The target was the bacterial UPF0102 protein DRQ17_01990.

Target sequence: MVHAPYTGGHSDLSPKYRDIGEKTAVDFLLKKGYKILEKNFRFGKLEVDIIALKNDTIVFVEVKRREKSDFGSPEEFVDARKQRRVMKVAKFYMSRNGLFDTHHVRFDVISITGEEILHIEGAYREH

Starting nanobody, numbered sequentially along the chain: QVQLQESGGGLVQAGGSLRLSCAASGRTDDLGNIGWFRQAPGKEREFVAAVMLYLNSGYNADSVKGRFTISRDNAKNTVSLQMNSLKPEDTAVYYCAASFFNSDTEEDYDYWGQGTQVTVSS

Every structure and binding outcome described here was computed, not measured.

The first mutant, G32S in CDR1, had higher predicted affinity than the starting design. Glycine had made no stable contact, whereas serine hydrogen-bonded to the backbone of target I36. The pose shifted and binder M52 left target L37, but the small hydroxyl group presumably compensated by securing CDR1 to the target strand. This mutant became the template, the design on which subsequent substitutions were made.

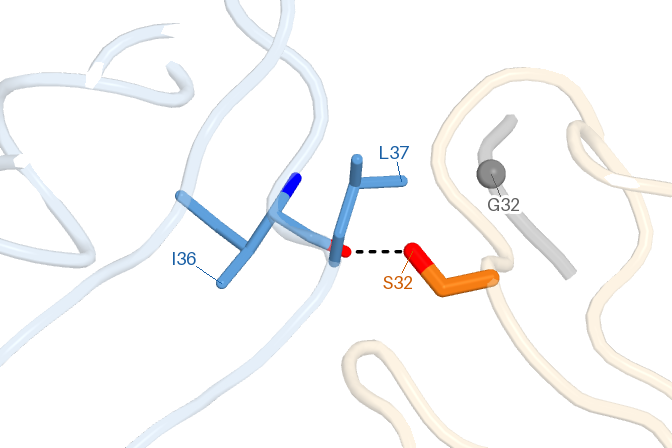
G32S beside target I36 and L37, with the old side chain gray, the new one orange and target residues blue. Throughout, dashed lines are the polar contacts of just the one model drawn; the description keeps to bonds found in a majority of the models.

The combination of F101D, N102H and Y111M in CDR3 was strongly disfavored by the calculation. In the template, F101 lay against target K16, Y17, I36 and K39, while N102 paired its backbone with target L37 and hydrogen-bonded to target E38. Binder Y111 had no steady partner. No reliable pose emerged, although replacing a well-packed ring with a carboxylate was a plausible cost.

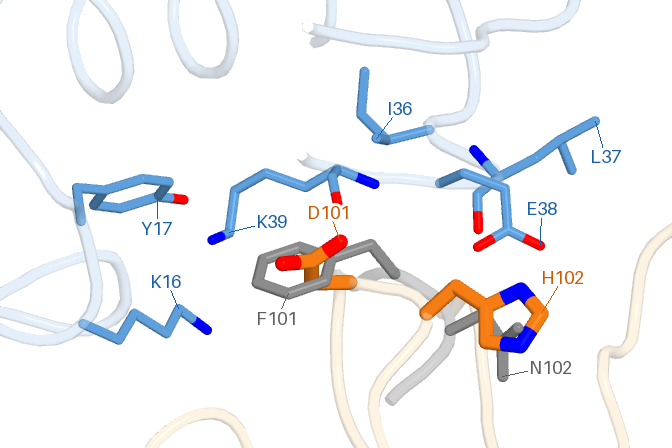
F101D and N102H overlaid on the template pose, near target Y17, I36, E38 and K39.

Together, D29E, F100L and D110L outperformed the template in silico and were carried forward. Binder E29 preserved a backbone hydrogen bond to target K35, and L100 grazed target L30 and I36, where phenylalanine had grazed only I36. Binder position 110 lost its salt bridge to target K16, and in the shifted pose F101 left target K16 and Y17. These contacts did not explain the gain.

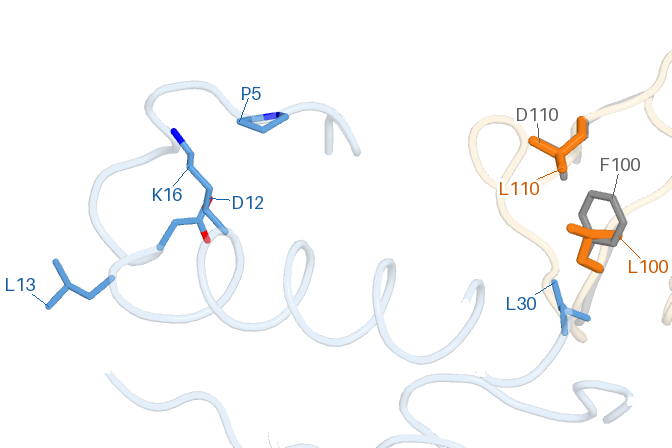
F100L and D110L with target P5, D12, L13, K16 and L30.

Predicted affinity was much lower with Y54W, L55F and F101E. In CDR2, Y54 had packed against target L37, L53 and H103 and hydrogen-bonded to that histidine, while L55 rested on target N97 and L99. The mutant could not be placed confidently. Larger rings may have crowded CDR2, and glutamate probably made a poor replacement for the ring covering target I36 and K39.

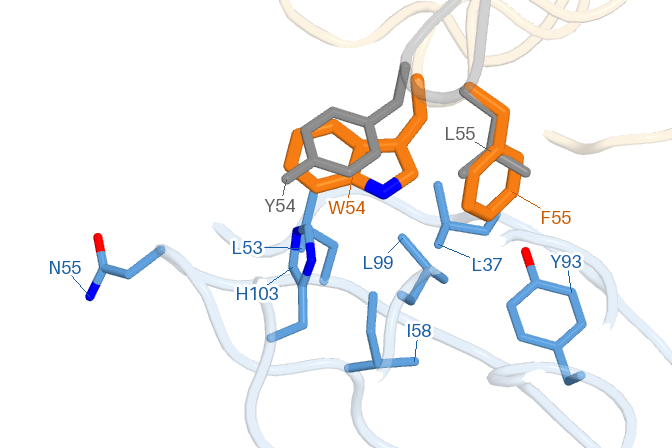
Y54W and L55F overlaid on the template pose, among target L37, L53, L99 and H103.

The mutant bearing S32D, Y54I and E107R underperformed severely in silico and yielded no dependable pose. It removed the hydroxyl-bearing residues that had hydrogen-bonded to target I36 and H103. Their loss seemed a likelier cause than the charge reversal at binder position 107, which had no persistent contact in the template.

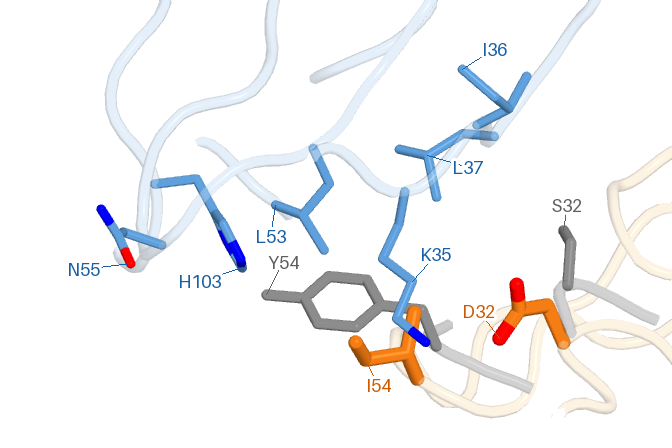
S32D and Y54I with target K35, I36, L53 and H103.

L55F, L100M and N102L were jointly predicted to be very harmful. Binder F55 added contacts with target L37 and Y93, and M100 touched the target only lightly. Binder L102 retained the backbone pairing with target L37 but lost the hydrogen bond to E38, and the shifted pose separated binder D30 from target L30. Covering the target glutamate without supplying a polar partner may have outweighed the extra packing.

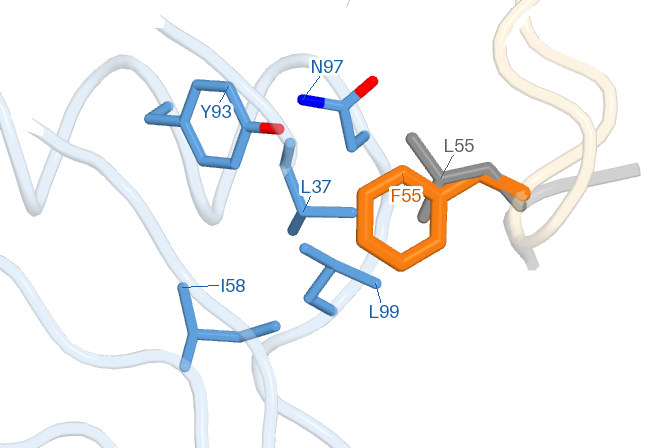
L55F among target L37, I58, Y93, N97 and L99.

Introducing D30K, S32M and N102Y lowered predicted affinity sharply. Binder position 30 lost target L30, and M32 exchanged the hydrogen bond to target I36 for packing against K35. Binder Y102 only brushed target L37 and E38, forming neither of the earlier hydrogen bonds. A new salt bridge between binder D108 and target K39 apparently could not offset this loosening along the strand.

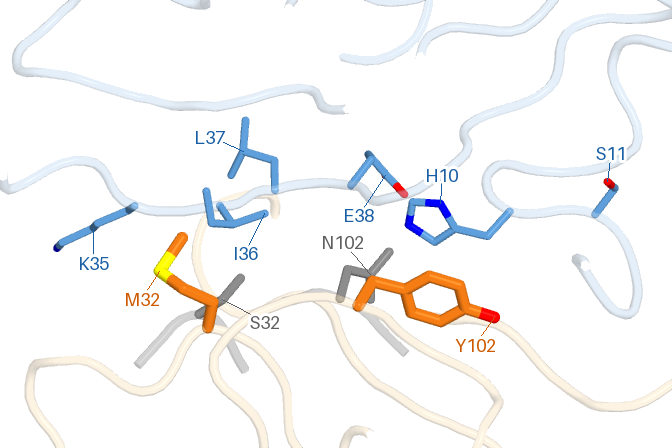
S32M and N102Y along target K35, I36, L37 and E38.

The set E29W, Y54T and F101W was disfavored by the calculation. Binder W29 lost the backbone hydrogen bond to target K35, and the short T54 touched target K35 and L53 but no longer reached H103. In contrast, binder W101 kept target I36 and K39 and added P15, Y17 and E38. The lost hydrogen bonds may have masked any benefit from the broader ring.

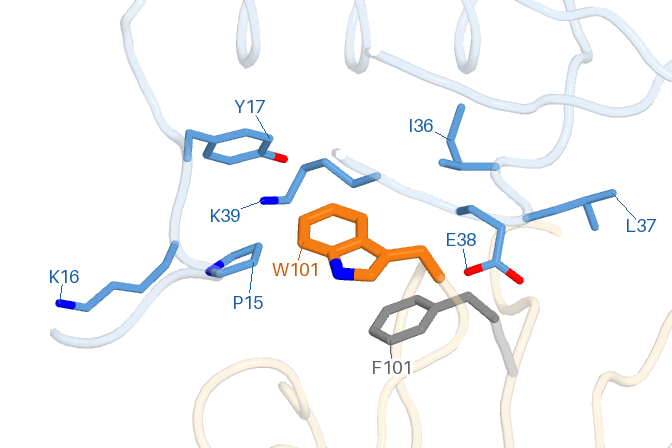
F101W with target P15, Y17, I36, E38 and K39.

With D30G, L100F and D108T, predicted affinity fell far below that of the template. Binder D30 had leaned on target L30, L100 had made only glancing contacts, and D108 had no steady partner. Glycine may have made CDR1 too flexible, but without a credible pose the cause remained unresolved.

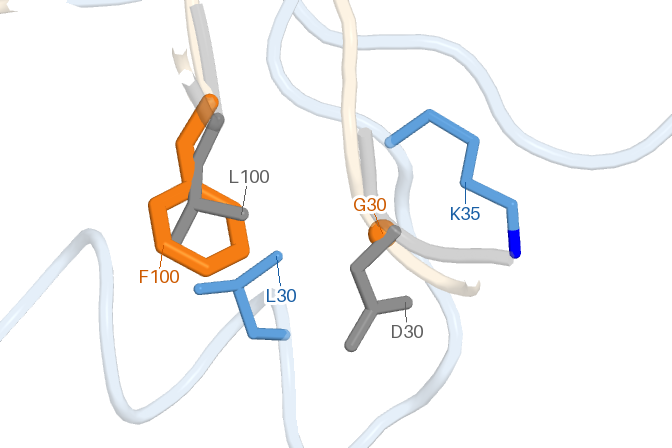
D30G and L100F near target L30 and K35.

A mutant combining L55V, F101I and N102D underperformed by a wide margin in silico, and its binding mode was uncertain. The smaller, β-branched residues could have weakened packing at target N97 and L99 and at target I36 and K39. Aspartate would also have put a negative charge beside target E38, where asparagine had offered a hydrogen bond.

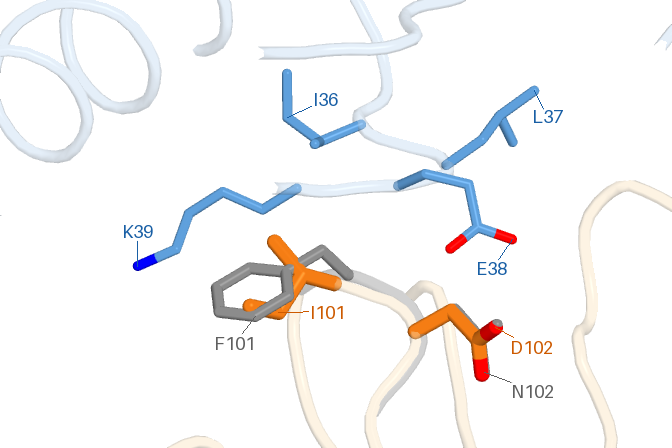
F101I and N102D overlaid on the template pose, beside target I36, L37, E38 and K39.

The substitutions Y54L, L100F and F101Y were heavily disfavored in the calculation. Binder L54 lay against target K35 and L37, having lost L53 and H103. Binder F100 settled on target L30 as binder D30 left it, while Y101 kept the packing of phenylalanine and added target E38. The loss of the CDR2 tyrosine was again a plausible, though not isolated, cause.

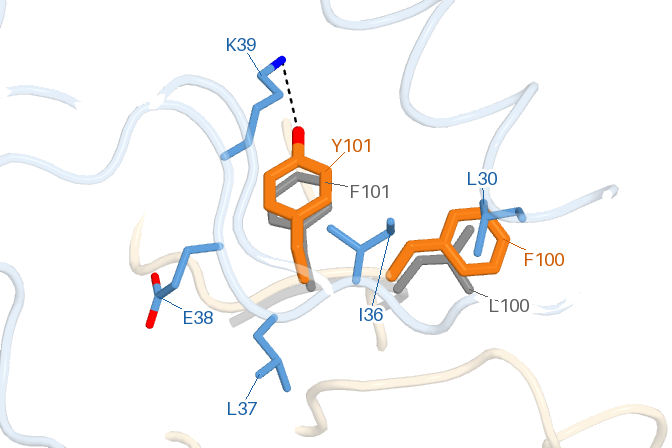
L100F and F101Y with target L30, I36, E38 and K39.

M52L, F101W and N102R were together predicted to be helpful, and this mutant became the template. Binder L52 packed against target L37, whereas methionine had only skimmed target E38 and Y93. Binder W101 covered target E38 as well as I36 and K39. Binder R102 preserved the backbone pairing with target L37 and formed a salt bridge with E38, despite lying near the like-charged target R96. Broader packing and charge complementarity probably contributed, although no single substitution could be credited.

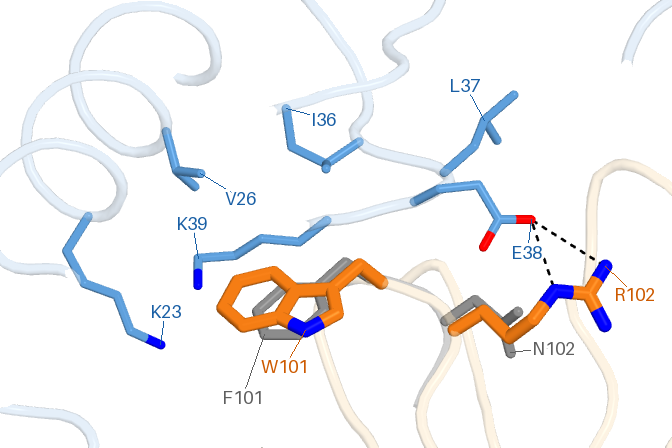
F101W and N102R beside target I36, L37, E38 and K39.

Y54R alone lowered predicted affinity. Arginine packed against target K35, L37 and L53, but gave up the hydrogen bond to H103 and brought its positive charge close to K35. In the altered pose, binder D30 gained a salt bridge to target K35 while binder R102 lost its own to target E38. This suggested that the site suited a neutral ring able to reach the histidine.

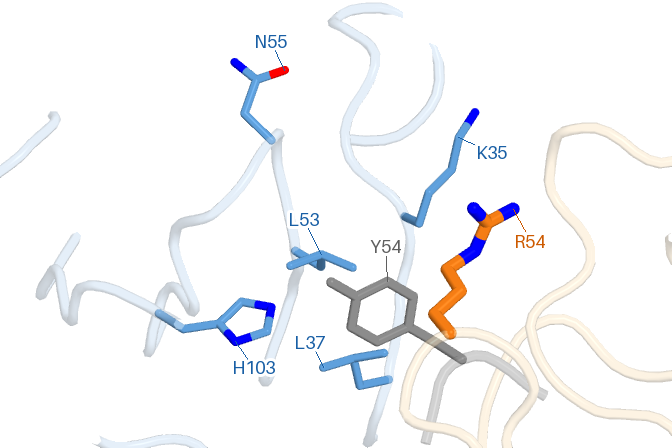
Y54R among target K35, L37, L53, N55 and H103.

The mutant carrying L31W, W101D and E107W greatly underperformed the template in silico, with no trustworthy pose. Binder L31 had made a backbone hydrogen bond to target K35, W101 had covered target I36, E38 and K39, and E107 had no stable contact. Aspartate at binder position 101 probably sacrificed that packing and may have been repelled by target E38.

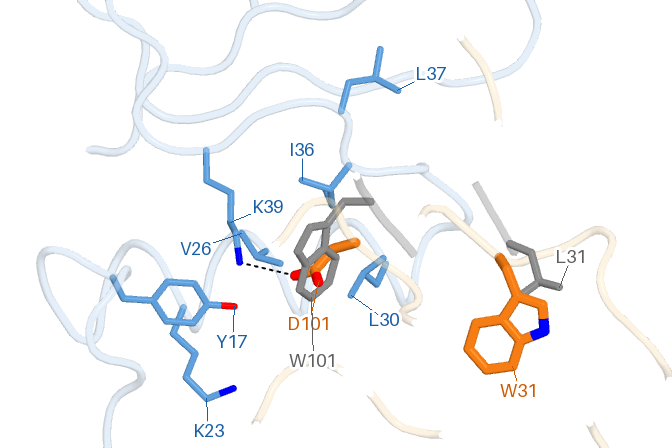
L31W and W101D with target V26, L30, I36 and K39.

On its own, S32K was predicted to be highly harmful. Lysine lay against target K35 instead of hydrogen-bonding to the I36 backbone. As the pose moved, binder E29 lost its hydrogen bond to target K35, binder D30 left target L30, and binder W101 left target E38. Like methionine earlier, a long side chain seemed unable to fit where serine had.

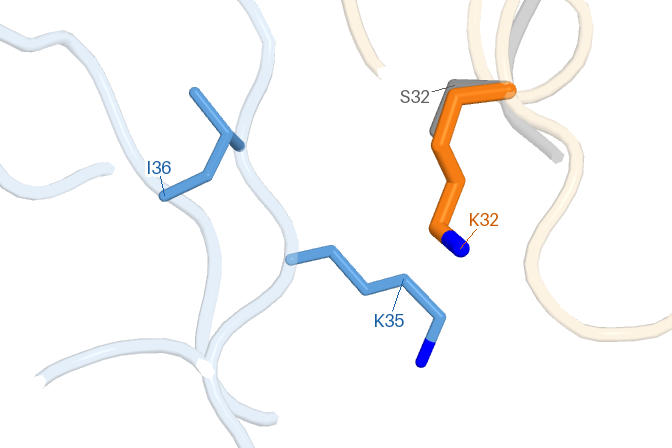
S32K near target K35 and I36, with the template overlaid on the mutant pose.

The best design carried D29E, G32S, M52L, F100L, F101W, N102R and D110L. Its predicted affinity was far higher than that of the starting nanobody, and its interface was modelled with confidence.

Final sequence: QVQLQESGGGLVQAGGSLRLSCAASGRTEDLSNIGWFRQAPGKEREFVAAVLLYLNSGYNADSVKGRFTISRDNAKNTVSLQMNSLKPEDTAVYYCAASLWRSDTEEDYLYWGQGTQVTVSS

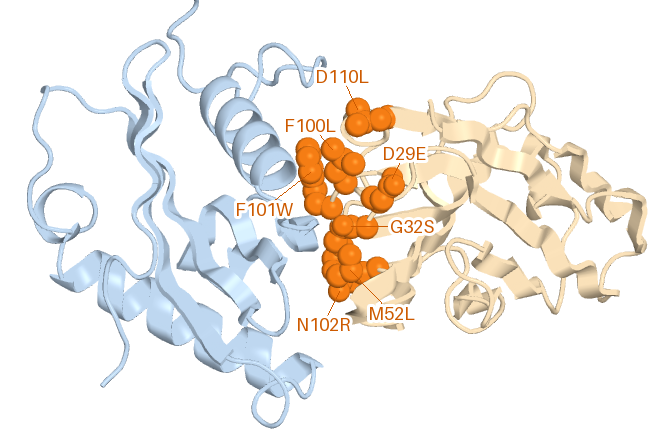
The final complex, with the target pale blue, the binder pale orange and side chains differing from the start as orange spheres.

Overall, the predictions favored a binder that followed the target strand from K35 to K39, with backbone hydrogen bonds from binder positions 29 and 31 to target K35 and from position 102 to target L37. Single substitutions gave the clearest preferences: a small hydrogen-bonding serine at binder position 32, facing the backbone of target I36, and tyrosine at position 54, reaching target L53 and H103. Combined substitutions suggested an aromatic ring at binder position 101, arginine or asparagine at 102 to partner target E38, and leucines at 52 and 55 against target L37 and L99, respectively. The salt bridge to target K16 was dispensable. The calculations disfavored designs with long side chains at binder position 32, acidic residues at 101 or 102, or any tested replacement of Y54, and extra packing generally did not make up for lost hydrogen bonds.